The target is tRNA 2-thiouridine synthesizing protein B from Desulfovibrionales.

Target sequence: MLFFVNKPEEKVLERIALVGGDEDKALLLVGDAAVLGTAHWEEKLEDMDVEDIYVAKDAVDARNIELSDNCEVVDYAQMVDLLLGSDEKVVSL

Starting nanobody, numbered sequentially along its chain: QLQLVESGGGLVQAGGSMRLSCAASRNIFYFETGWHRQAPGKQRELVAKIYLGIIDYADSVKGRFTISRDNTKNTVYLQMNSLKVEDTAVYYCAAYHRRYGEAYWGQGTQVTVSS

Predicted complex (target, then binder):
Amino acid sequence: MLFFVNKPEEKVLERIALVGGDEDKALLLVGDAAVLGTAHWEEKLEDMDVEDIYVAKDAVDARNIELSDNCEVVDYAQMVDLLLGSDEKVVSL
Amino acid sequence: QLQLVESGGGLVQAGGSMRLSCAASRNIFYFETGWHRQAPGKQRELVAKIYLGIIDYADSVKGRFTISRDNTKNTVYLQMNSLKVEDTAVYYCAAYHRRYGEAYWGQGTQVTVSS
Repeated sequence: MLFFVNKPEEKVLERIALVGGDEDKALLLVGDAAVLGTAHWEEKLEDMDVEDIYVAKDAVDARNIELSDNCEVVDYAQMVDLLLGSDEKVVSL
Repeated sequence: QLQLVESGGGLVQAGGSMRLSCAASRNIFYFETGWHRQAPGKQRELVAKIYLGIIDYADSVKGRFTISRDNTKNTVYLQMNSLKVEDTAVYYCAAYHRRYGEAYWGQGTQVTVSS
């Protein structure tokens, strides 16, 4: 299940956990949500069965943040493939 | 746990075509997936890979081989055209999860190109 996330809030993670349950989760973090890719959130995301974490390149470039090693920076074409190129359910939060 | 099973190998004349298939036991969309080959007495080498819509080919196969996938079947394909004797090898399907650093390999399928 892929979550498209634009909010930098812990309560969004609670919604992700509720909606995703015990399924493996992938996150696509855009805008201010890029901060959820920092080391501060790493253990929380792992505990929620988040298997894949993608962060929009423009969100990183626009902000002075250091992503954890478990995140992958993706460009616009890769984001399109994530959103449209799989059979995964996409949930916008 | 991920299982990969190759099929479609065999004997083919030079200039011919062959399609390899790799069936995965689960969804491999978020994996870097592709094909490697190992000729007798050589090291295993990358042939083609696909990840998030980005495809890479070895220089020796560009324009002749095409990698593709069917996400509804969890299957990756290698279409091999204009085959050469030098393409003779065991072809392996591979899937790599970048975050966890875990690599999975199939058993391999023999491709033999005769002149």

All structures and binding outcomes described here are computed predictions, not measurements.

Round 1 makes the swaps p.Arg98Gly and p.Arg99Lys in the binder's CDR3 loop, and predicted affinity falls. In the starting design, Arg98 forms a salt bridge with target Glu72, while Arg99 hydrogen-bonds to the backbone of target Val50 and Glu51. The variant has no reliable modelled position, so loss of the salt bridge is only a possible cause.

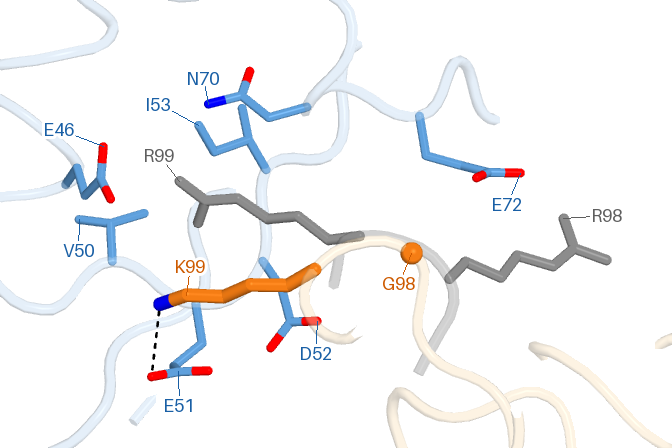
The swaps p.Arg98Gly and p.Arg99Lys near target Val50, Glu51 and Glu72, with old side chains gray, new ones orange and target residues blue. Throughout, dashed lines are the polar contacts of just the one model drawn; the description keeps to bonds found in a majority of the models.

In round 2, p.Tyr51Arg and p.Leu52Phe in CDR2 are predicted to impair binding. Binder Tyr51 lies against target Glu72 and hydrogen-bonds to it, and binder Leu52 touches target Tyr54 and Leu82. Arginine might seem a natural partner for glutamate, but the new contacts are uncertain and the two swaps cannot be judged separately.

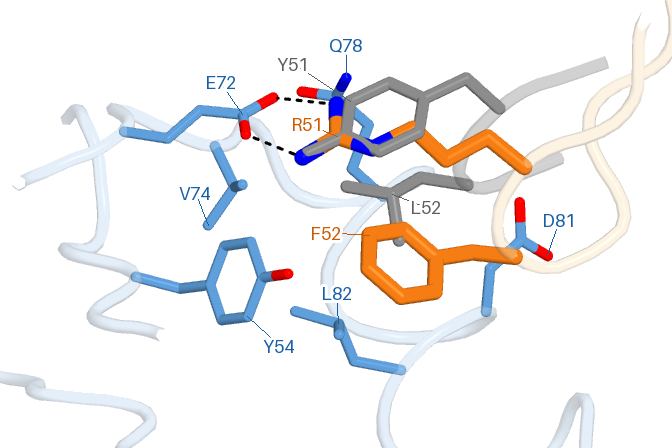
The swaps p.Tyr51Arg and p.Leu52Phe with target Tyr54, Glu72 and Leu82.

Round 3 tries p.Tyr30Met in CDR1, and predicted affinity falls sharply. Binder Tyr30 sits among target Ala26, Asp52, Tyr54, Leu82 and Glu88, a mixture of nonpolar and acidic residues. Methionine yields no dependable pose, perhaps because it offers neither a broad ring nor a polar tip to this patch.

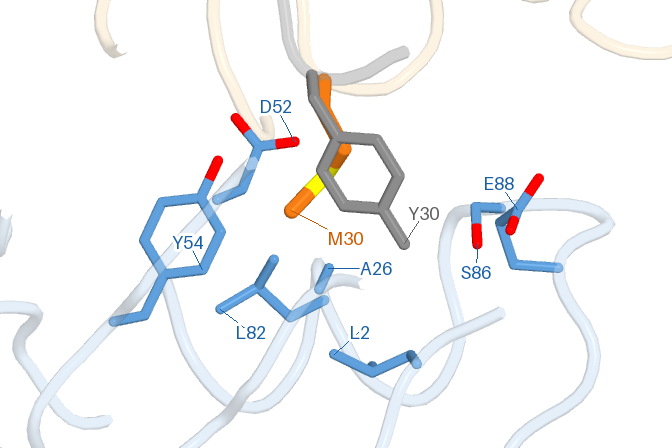
The swap p.Tyr30Met, laid onto the earlier pose, among target Ala26, Tyr54, Leu82 and Glu88.

The CDR2 swap p.Leu52Met in round 4 is expected to reduce affinity. Leucine's branched side chain rests on target Tyr54 and Leu82, whereas the methionine variant cannot be placed with confidence. Both residues are hydrophobic, which suggests that shape also matters here.

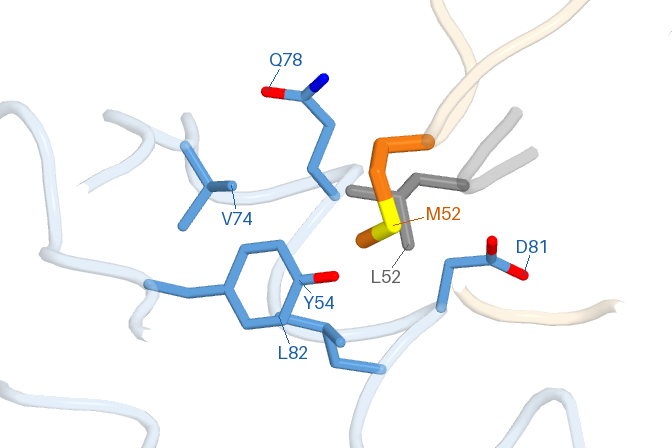
The swap p.Leu52Met beside target Tyr54, Gln78 and Leu82.

Round 5 combines p.Tyr30Glu in CDR1 with p.Gly53His in CDR2 and is predicted to diminish binding greatly. The pair trades the binder's ring for a negative charge near target Asp52 and Glu88, and adds bulk where the binder's Gly53 backbone hydrogen-bonds to target Asp81. Repulsion or crowding could be responsible, but no clear arrangement emerges to distinguish them.

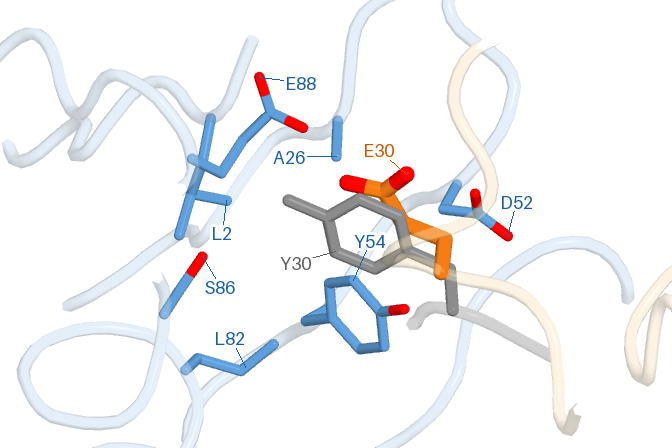
The swap p.Tyr30Glu with target Asp52, Tyr54 and Glu88.

With p.His97Tyr and p.Arg99Gln in CDR3, round 6 is expected to hurt badly. Binder His97 hydrogen-bonds to target Asp52, and binder Arg99 reaches the nearby target backbone. The new geometry is unresolved, although a bulkier ring and one less positive charge could each suit this acidic stretch poorly.

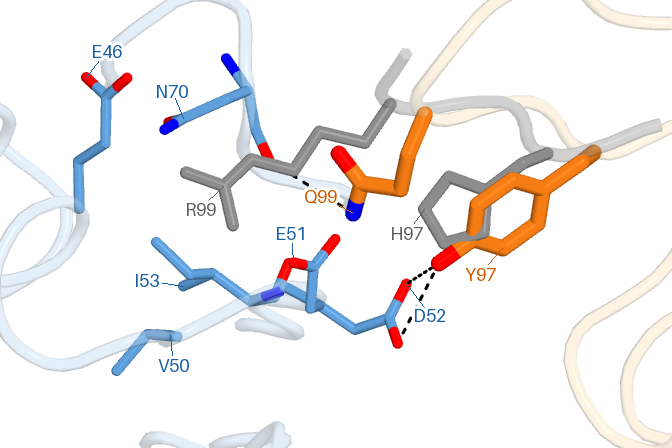
The swaps p.His97Tyr and p.Arg99Gln near target Val50, Glu51 and Asp52.

Round 7 pairs p.Phe29Tyr in CDR1 with p.Tyr51Gly in CDR2, and predicted affinity falls. Binder Phe29 lies across target Asp81, Leu82, Gly85 and Ser86, at the end of a helix. One swap adds a hydroxyl there, and the other removes the side chain that meets target Glu72. Their effects are entangled, and the resulting pose is unreliable.

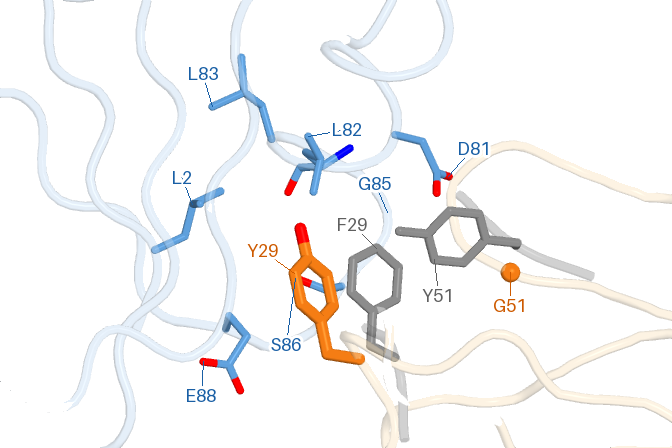
The p.Phe29Tyr and p.Tyr51Gly variant, laid onto the earlier pose, with target Asp81, Leu82 and Ser86.

In round 8, p.Tyr30Asn is predicted to impair binding. Asparagine can form hydrogen bonds, but it is probably too small to cover target Ala26, Tyr54 and Leu82 as the ring does. Its own contacts cannot be assigned.

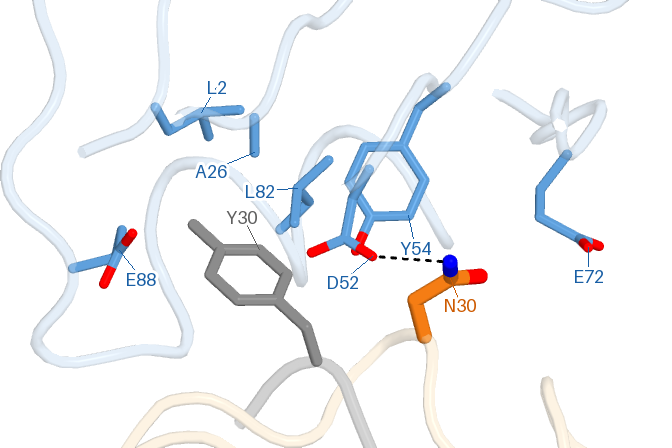
The swap p.Tyr30Asn among target Ala26, Tyr54 and Leu82.

Round 9 introduces p.Ile55Thr in CDR2 and p.Tyr100Arg in CDR3, leaving predicted affinity about the same. Binder position 55 has no lasting target contact with either side chain. Arg100 lies against target Glu51, as the tyrosine does, and adds a salt bridge to it. Meanwhile, binder Phe29 loses touch with target Gly85 and binder Tyr30 with target Leu82, which may offset the gain. Neither swap is kept.

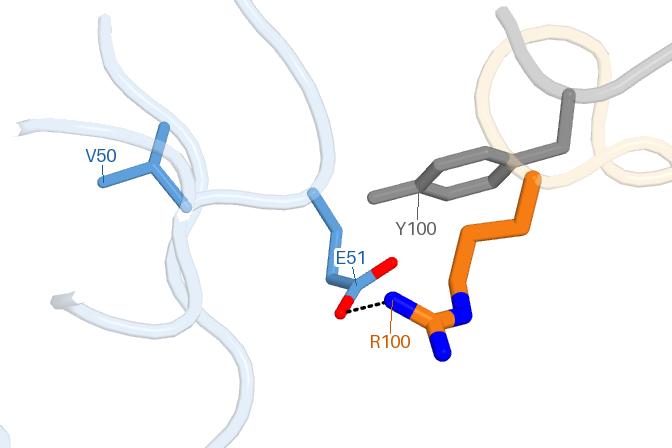
The swap p.Tyr100Arg beside target Val50 and Glu51.

Round 10 tests p.Arg99Leu, which is expected to reduce affinity. The binder's arginine touches target Glu51 and Asn70 and hydrogen-bonds to the target backbone. Leucine leaves the pose in doubt, plausibly because a nonpolar side chain cannot supply such bonds.

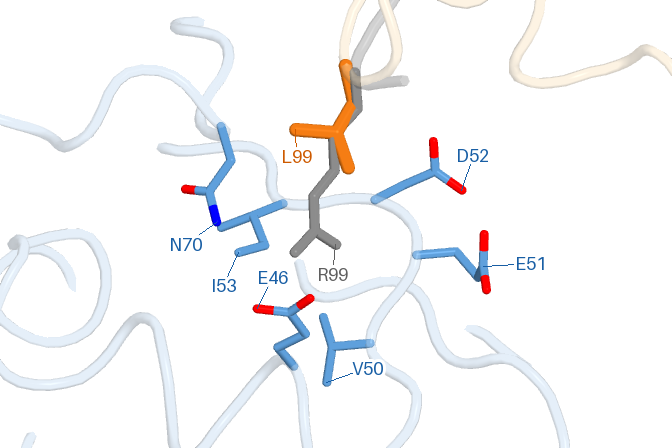
The swap p.Arg99Leu near target Val50, Glu51 and Asn70.

The swap p.Tyr100Phe in round 11 makes little difference to predicted binding. Either ring rests against target Glu51, so the hydroxyl appears dispensable. The starting design remains the current lead.

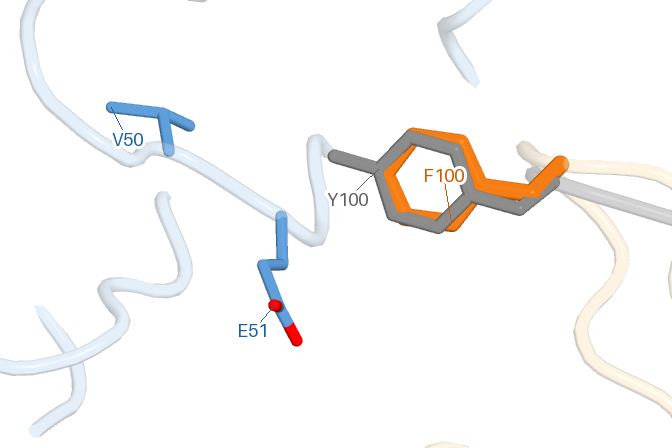
The swap p.Tyr100Phe beside target Val50 and Glu51.

Round 12 combines p.Arg99Lys with p.Tyr100Arg, and predicted affinity rises. Binder position 99 gives up its bonds to the backbone of target Val50 and Glu51. The lysine instead lies along target Asn70 and Glu72 and hydrogen-bonds to the backbone of target Cys71. Binder Arg100 takes over at target Glu51, with backbone hydrogen bonding and a salt bridge.

Each swap has appeared with a different partner without benefit, so the gain may depend on how the two share this acidic surface. Both enter the current lead.

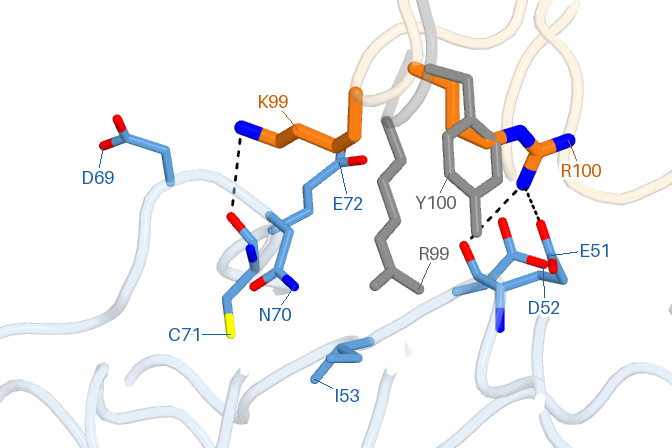
The swaps p.Arg99Lys and p.Tyr100Arg with target Glu51, Asn70, Cys71 and Glu72.

In round 13, p.Tyr30Phe and p.Leu52Glu are predicted to impair binding severely. In the current lead, Tyr30 also hydrogen-bonds to target Glu88, and Leu52 touches target Tyr54, Gln78 and Leu82. Phenylalanine lacks the hydroxyl for that bond, while glutamate brings charge to a largely nonpolar contact. Either could be costly, and the variant has no trustworthy pose.

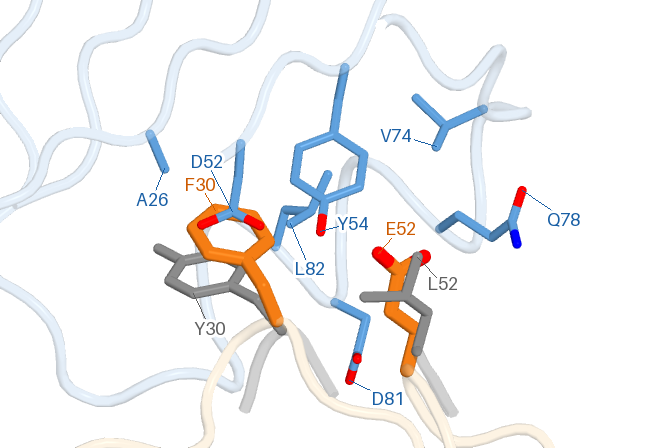
The swaps p.Tyr30Phe and p.Leu52Glu, laid onto the earlier pose, with target Tyr54, Gln78 and Leu82.

Round 14 brings p.Ile54Arg in CDR2 and p.Tyr96Leu in CDR3, which together are expected to enhance affinity. Binder Ile54 only grazes target Gln78, whereas the longer, charged arginine forms a salt bridge with target Asp75. Binder position 96 makes no persistent contact before or after, and a salt bridge between binder Arg26 and target Asp24 is lost. The new bridge is the likelier source of the gain, though an indirect effect of Leu96 cannot be excluded. Both swaps are carried forward.

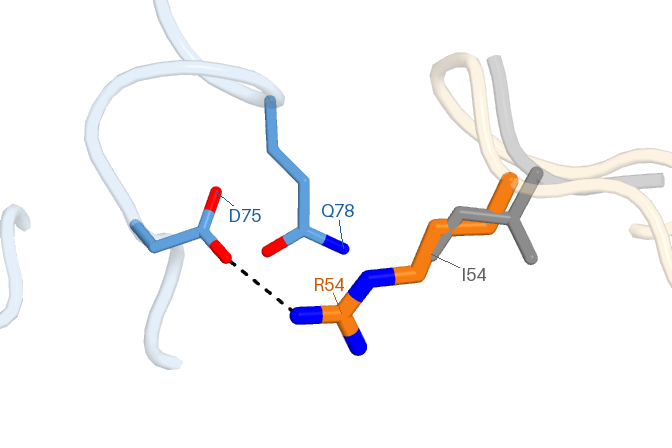
The swap p.Ile54Arg beside target Asp75 and Gln78.

Round 15 applies p.Phe29Tyr alone and is predicted to boost binding strongly. The ring stays against target Asp81, Leu82 and Ser86, though no longer Gly85. The tyrosine adds hydrogen bonds to the target's Asp81 side chain and the backbone of Asp81 and Leu82. Binder framework residue Asn71 also gains hydrogen bonds to target Asp87 and the Ser86 backbone.

Backbone carbonyls near the end of a helix often lack partners, which may explain why a hydroxyl suits this spot. The swap joins the current lead. In hindsight, losing binder Tyr51 is the likelier cause of the fall in round 7, although the surrounding sequence has since changed.

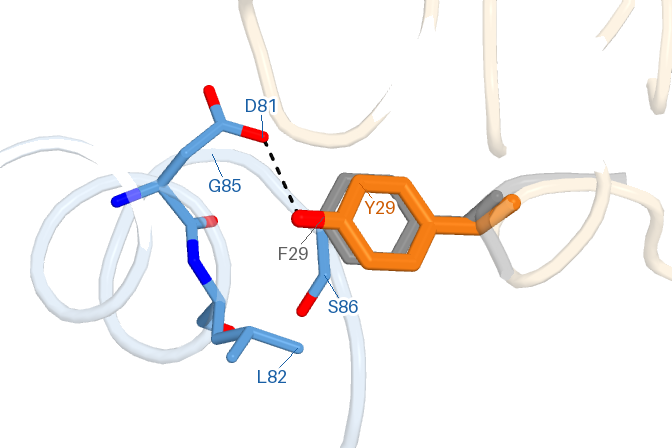
The swap p.Phe29Tyr with target Asp81, Leu82, Gly85 and Ser86.

With p.Tyr30Ile in round 16, predicted affinity falls steeply. Isoleucine cannot replace the hydrogen bond to target Glu88 and probably covers less of target Tyr54 and Leu82. No convincing pose results, and hydrophobicity alone again seems insufficient.

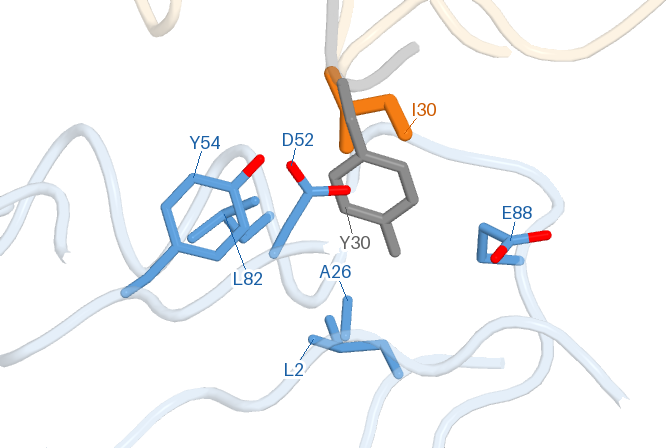
The swap p.Tyr30Ile among target Ala26, Tyr54, Leu82 and Glu88.

Round 17 joins p.Tyr30Met to p.Gly53Glu and is expected to reduce affinity greatly. The binder again loses its ring at position 30, and gains an acid where its backbone bonds to target Asp81. The new contacts are undetermined. Since the methionine alone is very costly in round 3, the glutamate's share is unknown.

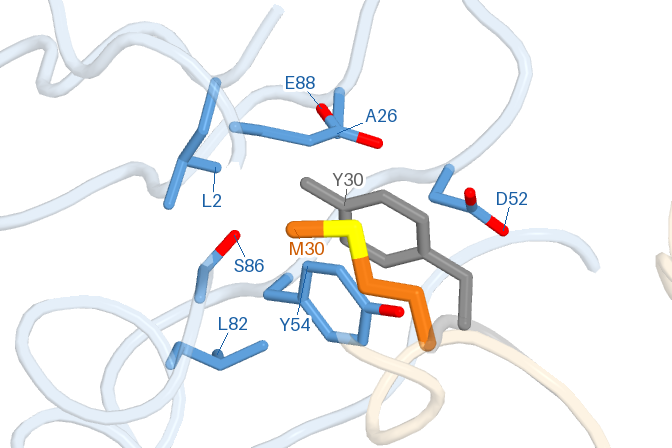
The swap p.Tyr30Met with target Asp52, Tyr54, Leu82 and Glu88.

In round 18, p.Arg54Lys leaves predicted affinity essentially level. Lysine preserves the salt bridge to target Asp75 and also rests on target Gln78, suggesting that either long, positive side chain serves. The current lead keeps its arginine.

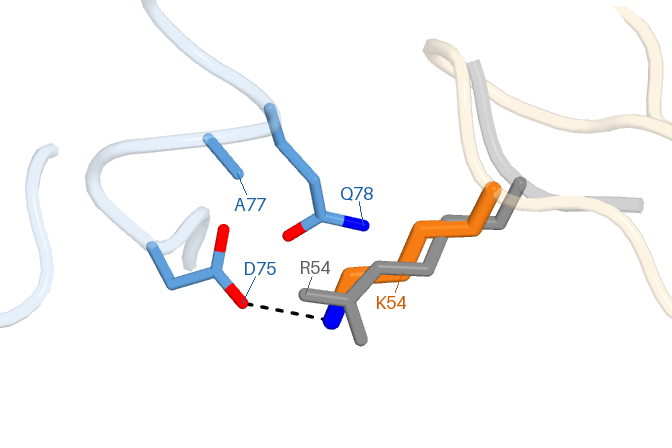
The swap p.Arg54Lys beside target Asp75, Ala77 and Gln78.

Round 19 tests p.Gly53Ser, which is predicted to diminish binding. Serine touches target Asp81, but the backbone hydrogen bond that glycine makes to that residue is gone. Even a small side chain may disturb the loop's close approach, and the swap is not kept.

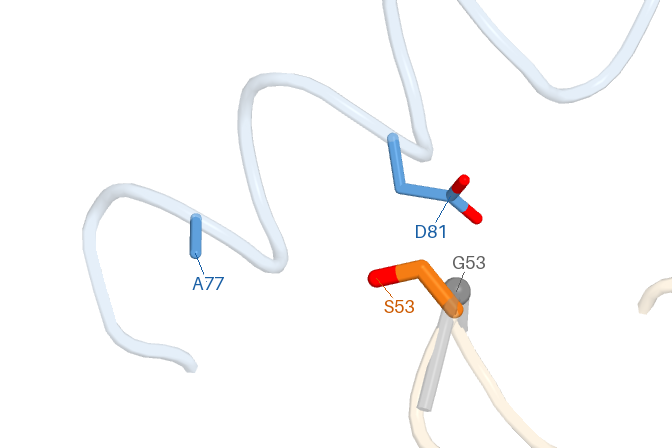
The swap p.Gly53Ser beside target Ala77 and Asp81.

The best design overall is the one from round 15, carrying p.Phe29Tyr, p.Ile54Arg, p.Tyr96Leu, p.Arg99Lys and p.Tyr100Arg. Its predicted affinity is far above that of the starting nanobody, and its interface is modelled with confidence.

Final sequence: QLQLVESGGGLVQAGGSMRLSCAASRNIYYFETGWHRQAPGKQRELVAKIYLGRIDYADSVKGRFTISRDNTKNTVYLQMNSLKVEDTAVYYCAALHRKRGEAYWGQGTQVTVSS

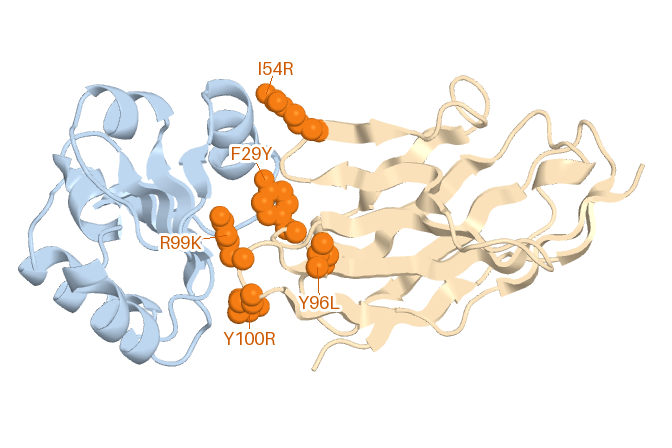
The whole final complex, with the target pale blue, the binder pale orange and the side chains that differ from the start as orange spheres.

Against this target, the predictions favor a binder that covers the patch around target Tyr54 and Leu82 and meets the surrounding acids with hydrogen-bond donors and positive charges. At the center, they favor tyrosine at binder position 29 for the helix end, tyrosine at 30 for the mixed patch reaching target Glu88, leucine at binder position 52, and glycine at 53 for the backbone bond to target Asp81.

Around that center, they favor arginine or lysine at binder position 54, facing target Asp75, and the binder pair Lys99 and Arg100, facing the target's Cys71 backbone and Glu51. Binder Tyr51 and Arg98, which engage target Glu72, and binder His97, which engages target Asp52, seem worth keeping, although none is changed in isolation.

The predictions disfavor replacing binder Tyr30, placing methionine at 52, adding a side chain at 53 or making 99 nonpolar. Every variant that adds an acid to the binder's contact surface also has much lower predicted affinity, though always alongside another swap.